Nanobody variants against a Chloroflexota histidine kinase

The target is a histidine kinase from Chloroflexota, possibly a single domain of it: MTTVSPSTQEARILVVEDDPNNRLVITRLLRLAGVAPENIFETESDAAEYLRAHLPDGVDLVLLDLQLPKKDGYEILQELRDDPIWTKLRVVALTANVMRQDVERARAAGFDGFIGKPIDGRRFSDVLHRLLGGESVWTVM

The starting nanobody, numbered sequentially along its chain: QVQLVESGGALVQPGGSLRLSCAASGFTISAFHMRWYRQAPGKEREWVAGMKENSSGTSYEDSVKGRFTISRDDARNTVYLQMNSLKPEDTAVYYCNVFNGPSYWGQGTQVTVSS

Predicted starting complex, target first:
Amino acid sequence: MTTVSPSTQEARILVVEDDPNNRLVITRLLRLAGVAPENIFETESDAAEYLRAHLPDGVDLVLLDLQLPKKDGYEILQELRDDPIWTKLRVVALTANVMRQDVERARAAGFDGFIGKPIDGRRFSDVLHRLLGGESVWTVM
Amino acid sequence: QVQLVESGGALVQPGGSLRLSCAASGFTISAFHMRWYRQAPGKEREWVAGMKENSSGTSYEDSVKGRFTISRDDARNTVYLQMNSLKPEDTAVYYCNVFNGPSYWGQGTQVTVSS
């Protein structure tokens, strides 16, 4: 009996990031890790609304940049958790705020993982594969 | 319990300046994304400015860039909005906001820019 996670190639990933340059960096890292380009989805802030409108079948992972200038990333997480369709989505925080208190806040808020920025490109593939396999990864480098 | 209290709103002439204050209690402002919003009569509340947690960035709505500056004083647990070169279209009730589980809002402070 085997629990099956999606292969990296098949994984559908939503990136929530307001800055187009940051989106390009994240999407390049995803492609280098083996995610098919057609399975990388992007929105600037309204993750729950975007999912309902464009991805009703959901995604395997949400990468949520907490450095959004207008929306609060914790507010976006709460909107997903309050949505009966999306409450179980795996949501991983991306942030430059990597002090112990920042990690503790993210864990207490219900993120499924935490990746400190700048993202280490040499390690990102391993981190992603572990996240897609169901592991909660909490890395600040 | 979380509370936000805005102050400093006034009647001011076009081109004038004003500093708004948001005194916070029940949480430490430096650990949270603090935001200013405004609402003109008959309009929806709109975002004006934000300061990310741990001073990791500030941002502004396009029409206020270069005129408004958000800042904070951690010792007084207070956020400020310095408003320069004020225009009649800046007339609104200004609100301070934080998300800490639910969203919390102050009562607002009225800014009126009129000749």

All structures and changes in binding described here are computed predictions, and none has been checked by measurement.

The first mutant is N54G/G57R, both in the binder's CDR2. Asn54 hydrogen-bonds to target Asp102, while Gly57 has no lasting contact. The pair is predicted to destabilize the complex severely, so the starting design remains the parent sequence. The mutant cannot be placed reliably on the target. Glycine gives up the asparagine's bond, but neither swap can be blamed individually.

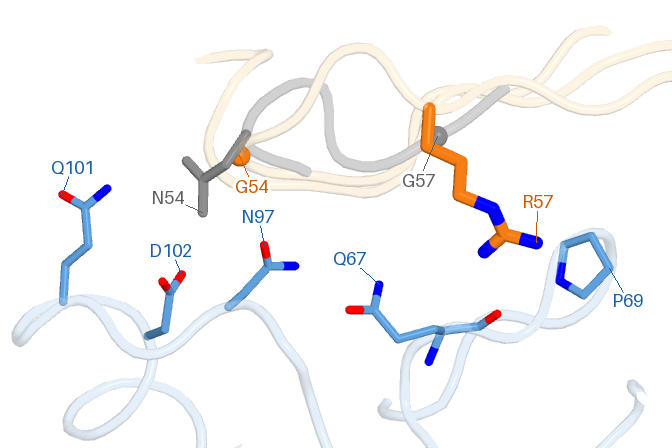
N54G/G57R overlaid on the parent pose near target Gln67 and Asp102, with old side chains gray, new ones orange and target residues blue. These views use one predicted model apiece and draw its polar contacts as dashes; the text follows the consensus of the predictions, so the two can differ.

F32M/R35T changes CDR1. Phe32 rests against target Arg105, and Arg35 forms a salt bridge with target Glu75 and a hydrogen bond to the Lys70 backbone. This mutant scores far below the parent sequence. Its binding mode is uncertain, though threonine, short and uncharged, is unlikely to replace either of the arginine's interactions.

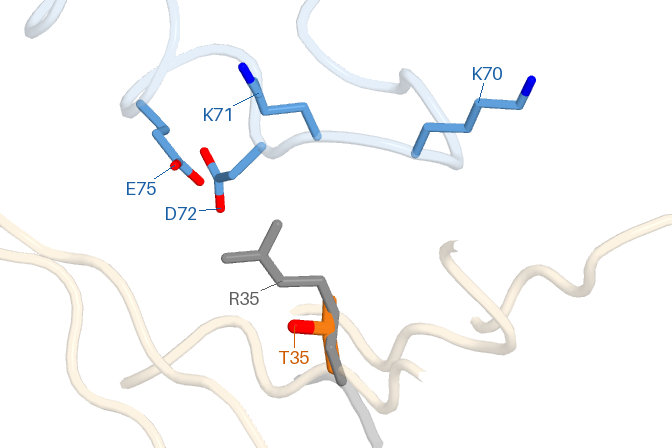
R35T beside target Lys70, Asp72 and Glu75.

F32Y/F99Y adds a hydroxyl to two binder rings: Phe32, against target Arg105, and Phe99 of CDR3, against target Asp72, Tyr74, Glu75 and Gln78. The change is expected to hurt badly and is dropped. No dependable pose emerges. One of the sites may lack room or a bonding partner for the hydroxyl.

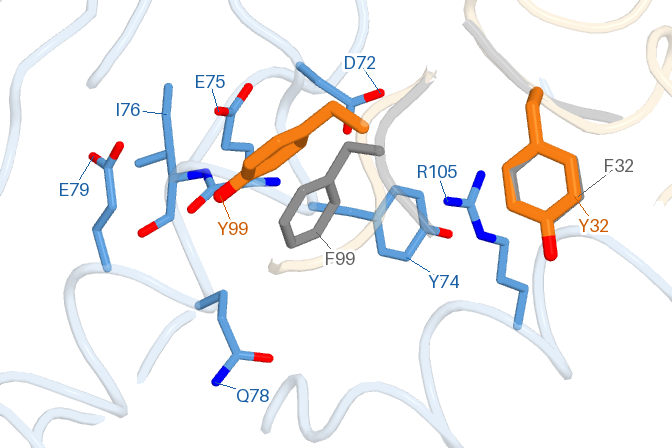
F32Y/F99Y overlaid on the parent pose near target Tyr74, Glu75 and Arg105.

In K52F/G57R/P102G, the binder's CDR2 Lys52 starts out hydrogen-bonded to the backbone of target Leu66 and Leu68 and lying against Gln67 and Leu68. Binder Gly57 and CDR3 Pro102 make no consistent contact. The mutant is predicted to stabilize the complex and becomes the parent sequence. Phe52 covers target Gln67, Leu68 and Pro69, Arg57 hydrogen-bonds to Gln67, and Gly102 remains out of contact. Framework Tyr37 and Trp47 gain bonds to the loop's backbone, while His33, Ser56 and Ser59 lose bonds to the same loop. A ring plausibly suits this leucine and proline surface, although the three swaps share the credit.

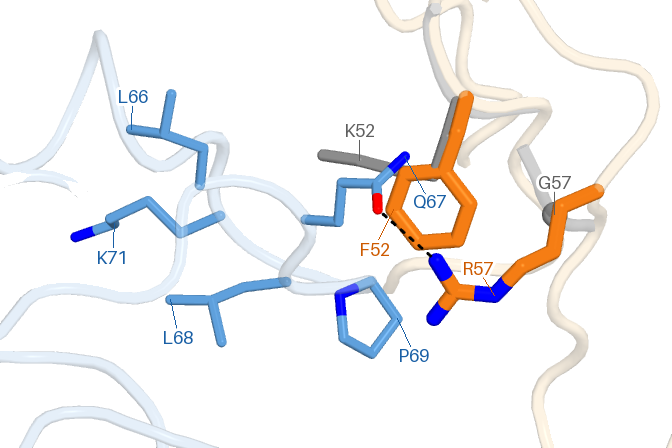
K52F/G57R along target Leu66 to Pro69.

F52Y/N54G/R57I alters three CDR2 residues: Phe52 on target Gln67 to Pro69, Asn54 now bonded to target Gln101 and Asp102, and Arg57 bonded to Gln67. It scores far below the parent sequence. With no trustworthy pose the cause is unclear, but two side chains able to hydrogen-bond disappear as a hydroxyl arrives near a largely nonpolar patch.

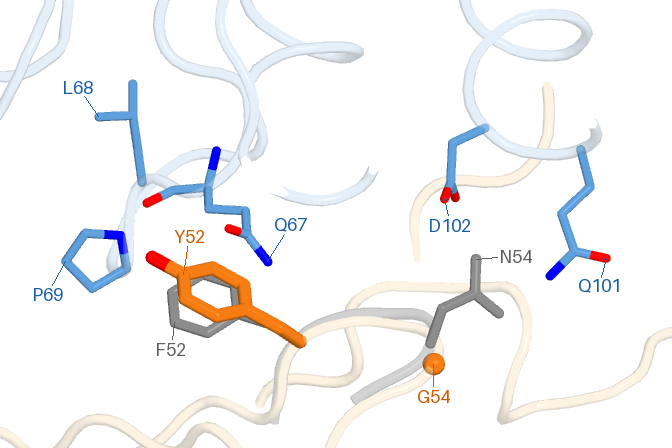
F52Y/N54G overlaid on the parent pose near target Gln67 to Pro69, Gln101 and Asp102.

N54F/F99L replaces binder Asn54, the partner of target Gln101 and Asp102, and Phe99, which lies on target Asp72, Tyr74, Glu75 and Gln78. A large destabilization is predicted, and the parent sequence stands. The model settles on no clear arrangement. A bulky ring may fit poorly among polar residues, and leucine may cover less of the helix than phenylalanine.

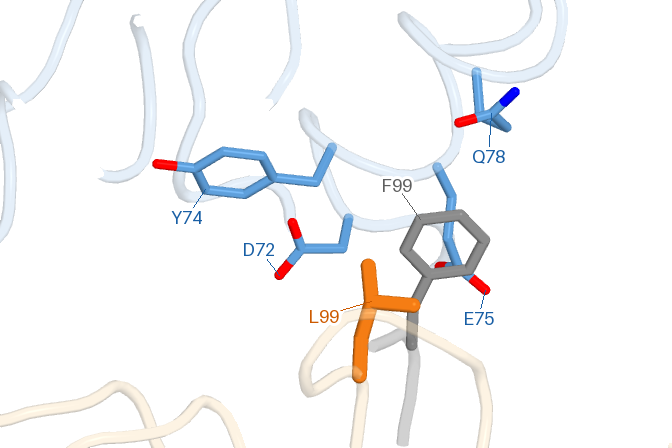
F99L against target Asp72, Tyr74, Glu75 and Gln78.

R35K/N54G changes binder Arg35, which holds target Glu75 and the Lys70 backbone, and Asn54, bonded to target Gln101 and Asp102. The pair is expected to help and is carried forward. Lys35 keeps both interactions, and Gly54 only grazes target Asn97. Binder Glu53 now lies against target Gln67 and bonds to it through its own backbone, while Tyr37 loses its bond and Phe99 leaves target Asp72. Glycine may let CDR2 settle differently. N54G and G57R, unfavorable together in the first mutant, are now both in the parent sequence, so their effect appears to depend on context.

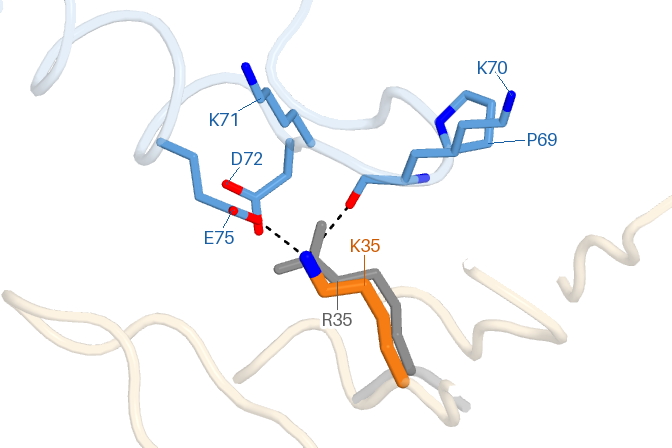
R35K beside target Lys70, Asp72 and Glu75.

F52Q/R57F removes the binder's ring from target Gln67, Leu68 and Pro69, along with the arginine bonded to Gln67. The mutant scores well below the parent sequence. Gln52 still touches Gln67 and bonds to the Leu68 backbone, but no longer reaches Pro69, and Phe57 finds no stable partner. Binder Ser59 picks up Pro69, yet Glu53 loses Gln67 and Lys35 loses its backbone bond. The new polar contacts apparently cannot make up for the looser hold on the loop.

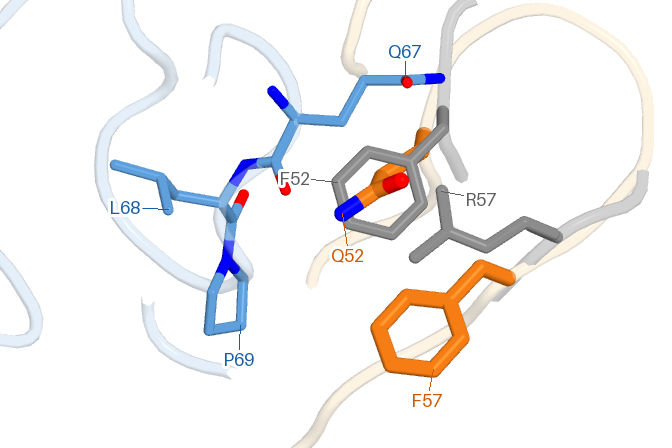
F52Q/R57F near target Gln67, Leu68 and Pro69.

K35T/R57E replaces two positive binder residues: Lys35, paired with target Glu75 and the Lys70 backbone, and Arg57, bonded to target Gln67. It is predicted to destabilize the complex strongly and is set aside. Its placement is unresolved. Threonine again cannot supply the salt bridge, and an added negative charge may be unwelcome on a face carrying several acidic residues.

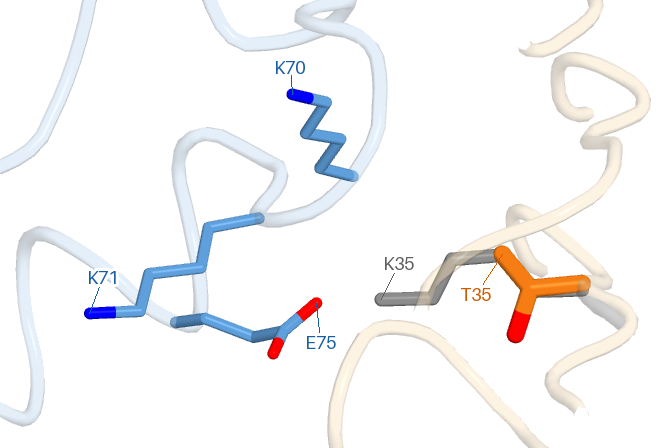
K35T overlaid on the parent pose near target Lys70, Lys71 and Glu75.

F99S/G101D lies in CDR3. Binder Phe99 sits against target Tyr74, Glu75 and Gln78, with its backbone bonded to Arg105, and binder Gly101 just brushes Gln78. These swaps are expected to hurt considerably and are not kept. Ser99 bonds to Glu75 and retains the backbone link, but leaves Tyr74 and Gln78; Asp101 makes no regular contact. Binder Glu61 gains a salt bridge to target Lys70, while Glu53 eases off Gln67. The lost ring coverage probably outweighs the new polar bonds.

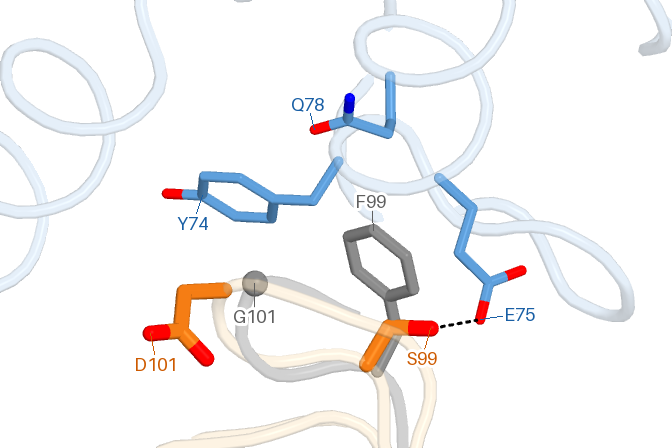
F99S/G101D near target Tyr74, Glu75 and Gln78.

F32H/F52Y/F99L changes three binder phenylalanines, which meet target Arg105, the Gln67 to Pro69 stretch and the Tyr74 helix, respectively. The result scores far below the parent sequence. No reliable complex is modelled, so the loss cannot be divided among the swaps, though F52Y and F99L have each appeared in another poor mutant.

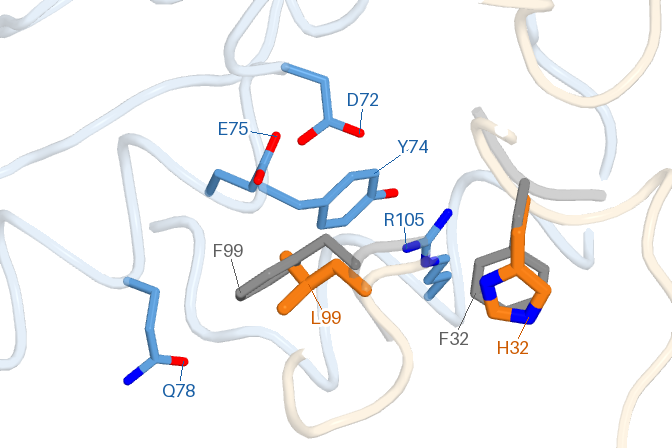
F32H/F99L near target Tyr74, Glu75, Gln78 and Arg105.

R57E/F99A reverses the charge of binder Arg57, bonded to target Gln67, and trims Phe99 from its seat on target Tyr74, Glu75 and Gln78. The complex is predicted to be much less stable, leaving the parent sequence in place. The pose is doubtful, but a methyl group could hardly span the surface the ring covers.

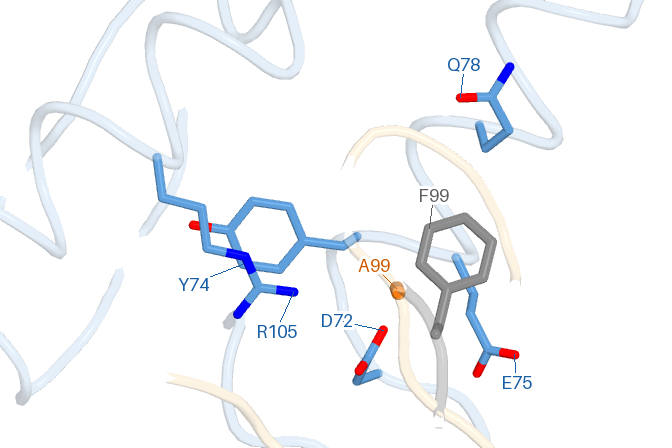
F99A near target Tyr74, Glu75, Gln78 and Arg105.

E53G/R57L/F99P replaces binder Glu53 and Arg57, both engaged with target Gln67, and Phe99, with its helix contacts and backbone bond to target Arg105. This mutant is expected to hurt greatly and is discarded. It yields no convincing pose. Leucine cannot make the arginine's side-chain bond, and proline both removes the aromatic ring and restricts the backbone, so both ends of the interface may suffer.

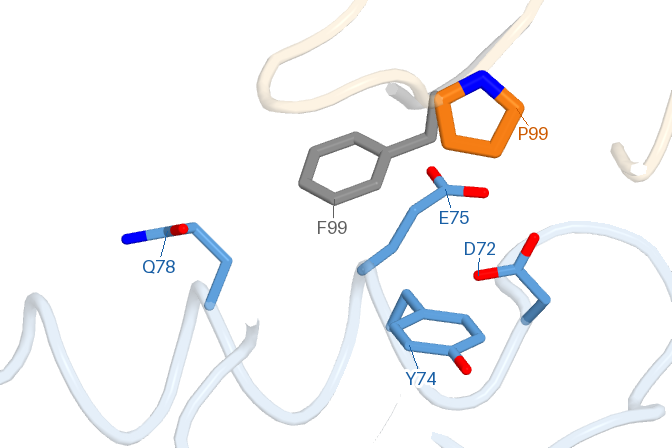
F99P overlaid on the parent pose near target Tyr74, Glu75 and Gln78.

A31H/S103Q enlarges binder Ala31 in CDR1, which only skims target Arg105, and Ser103 in CDR3, which has no persistent contact. It scores above the parent sequence and takes its place. His31 leans on target Gln101, hydrogen-bonds to Gln101 and Asp102, and bonds to Arg105 through its backbone. Gln103 reaches target Glu75, and Arg57 shifts its bond to the Gln67 backbone. The longer polar side chains probably extend the interface without displacing its anchors, though their separate contributions are unknown.

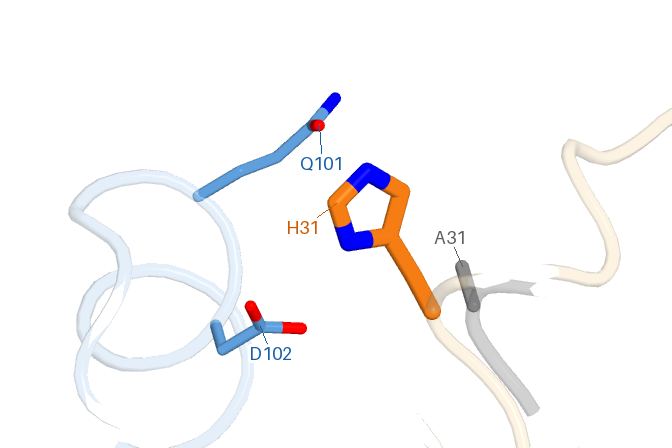
A31H beside target Gln101 and Asp102.

H33R/F52T changes CDR1 His33, which touches and hydrogen-bonds to target Asp72, and Phe52, over target Gln67 to Pro69. A severe destabilization is predicted, so neither swap is retained. The binding geometry is left uncertain. Arginine complements aspartate in charge but may be too long here, and threonine offers far less surface than the ring.

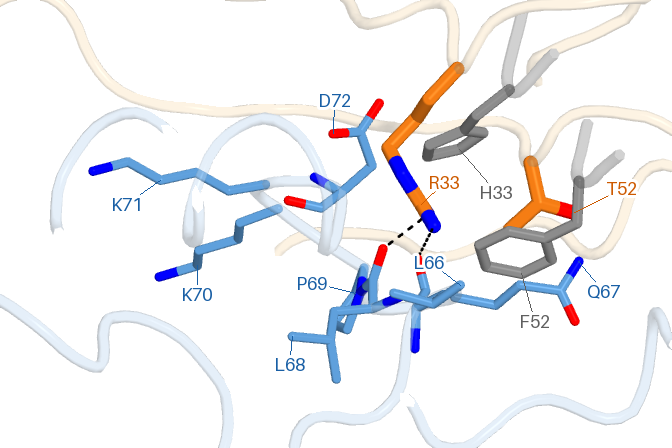
H33R/F52T along target Leu66 to Asp72.

F52N/E53Q replaces binder Phe52, on that same stretch, and Glu53, which lies against target Gln67 and Asn97 and bonds to Gln67 through its backbone. It scores far below the parent sequence. Asn52 touches Gln67 and bonds to the Leu68 backbone, much as glutamine did, and Gln53 makes only backbone bonds, to Gln67 and Asn97. Binder Arg57 gains a salt bridge to target Asp18, and His33 and Ser59 pick up Pro69, but His31 loses its bond to Asp102 and His33 its bond to Asp72. Without the ring, the binder seems to shift to a poorer fit.

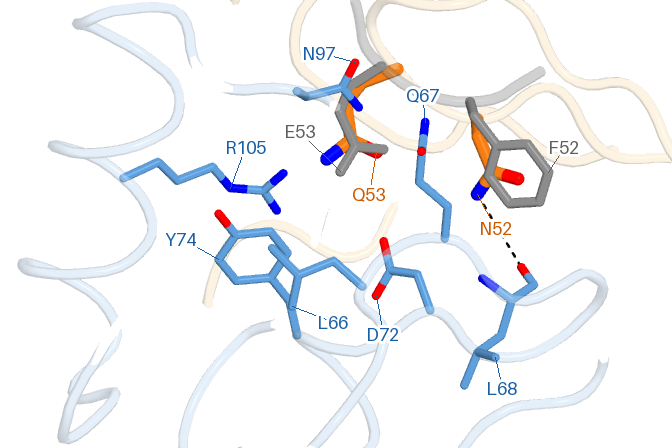
F52N/E53Q near target Gln67, Leu68 and Asn97.

The best design carries A31H/R35K/K52F/N54G/G57R/P102G/S103Q. It scores far above the start and has a confidently predicted interface: QVQLVESGGALVQPGGSLRLSCAASGFTISHFHMKWYRQAPGKEREWVAGMFEGSSRTSYEDSVKGRFTISRDDARNTVYLQMNSLKPEDTAVYYCNVFNGGQYWGQGTQVTVSS

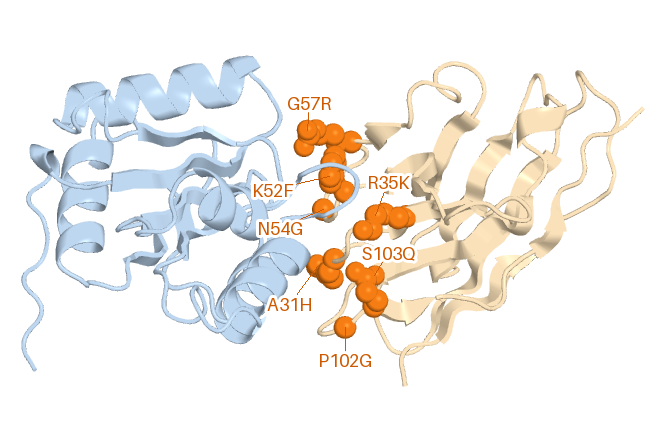
The final complex, with the target pale blue, the binder pale orange and side chains that differ from the start as orange spheres.

The predictions favor a binder that grips the target's Gln67 to Asp72 loop and the helices bearing Glu75 and Arg105. Phenylalanine is favored at binder position 52 over Gln67 to Pro69, at 99 against Tyr74, Glu75 and Gln78, and at 32 against Arg105, with framework Trp47 covering Pro69 and Lys70. Position 35 suits a long positive side chain that reaches Glu75 and the Lys70 backbone. Polar partners complete the site: binder His31 for target Gln101 and Asp102, His33 for Asp72, Gln103 for Glu75, and Glu53 and Arg57 for Gln67.

The predictions argue against replacing those phenylalanines with smaller or more polar residues, even tyrosine, against threonine at 35, and against acidic or hydrophobic replacements for Arg57. Every mutant combines several swaps, so these preferences are inferred from patterns and none is established for a single position.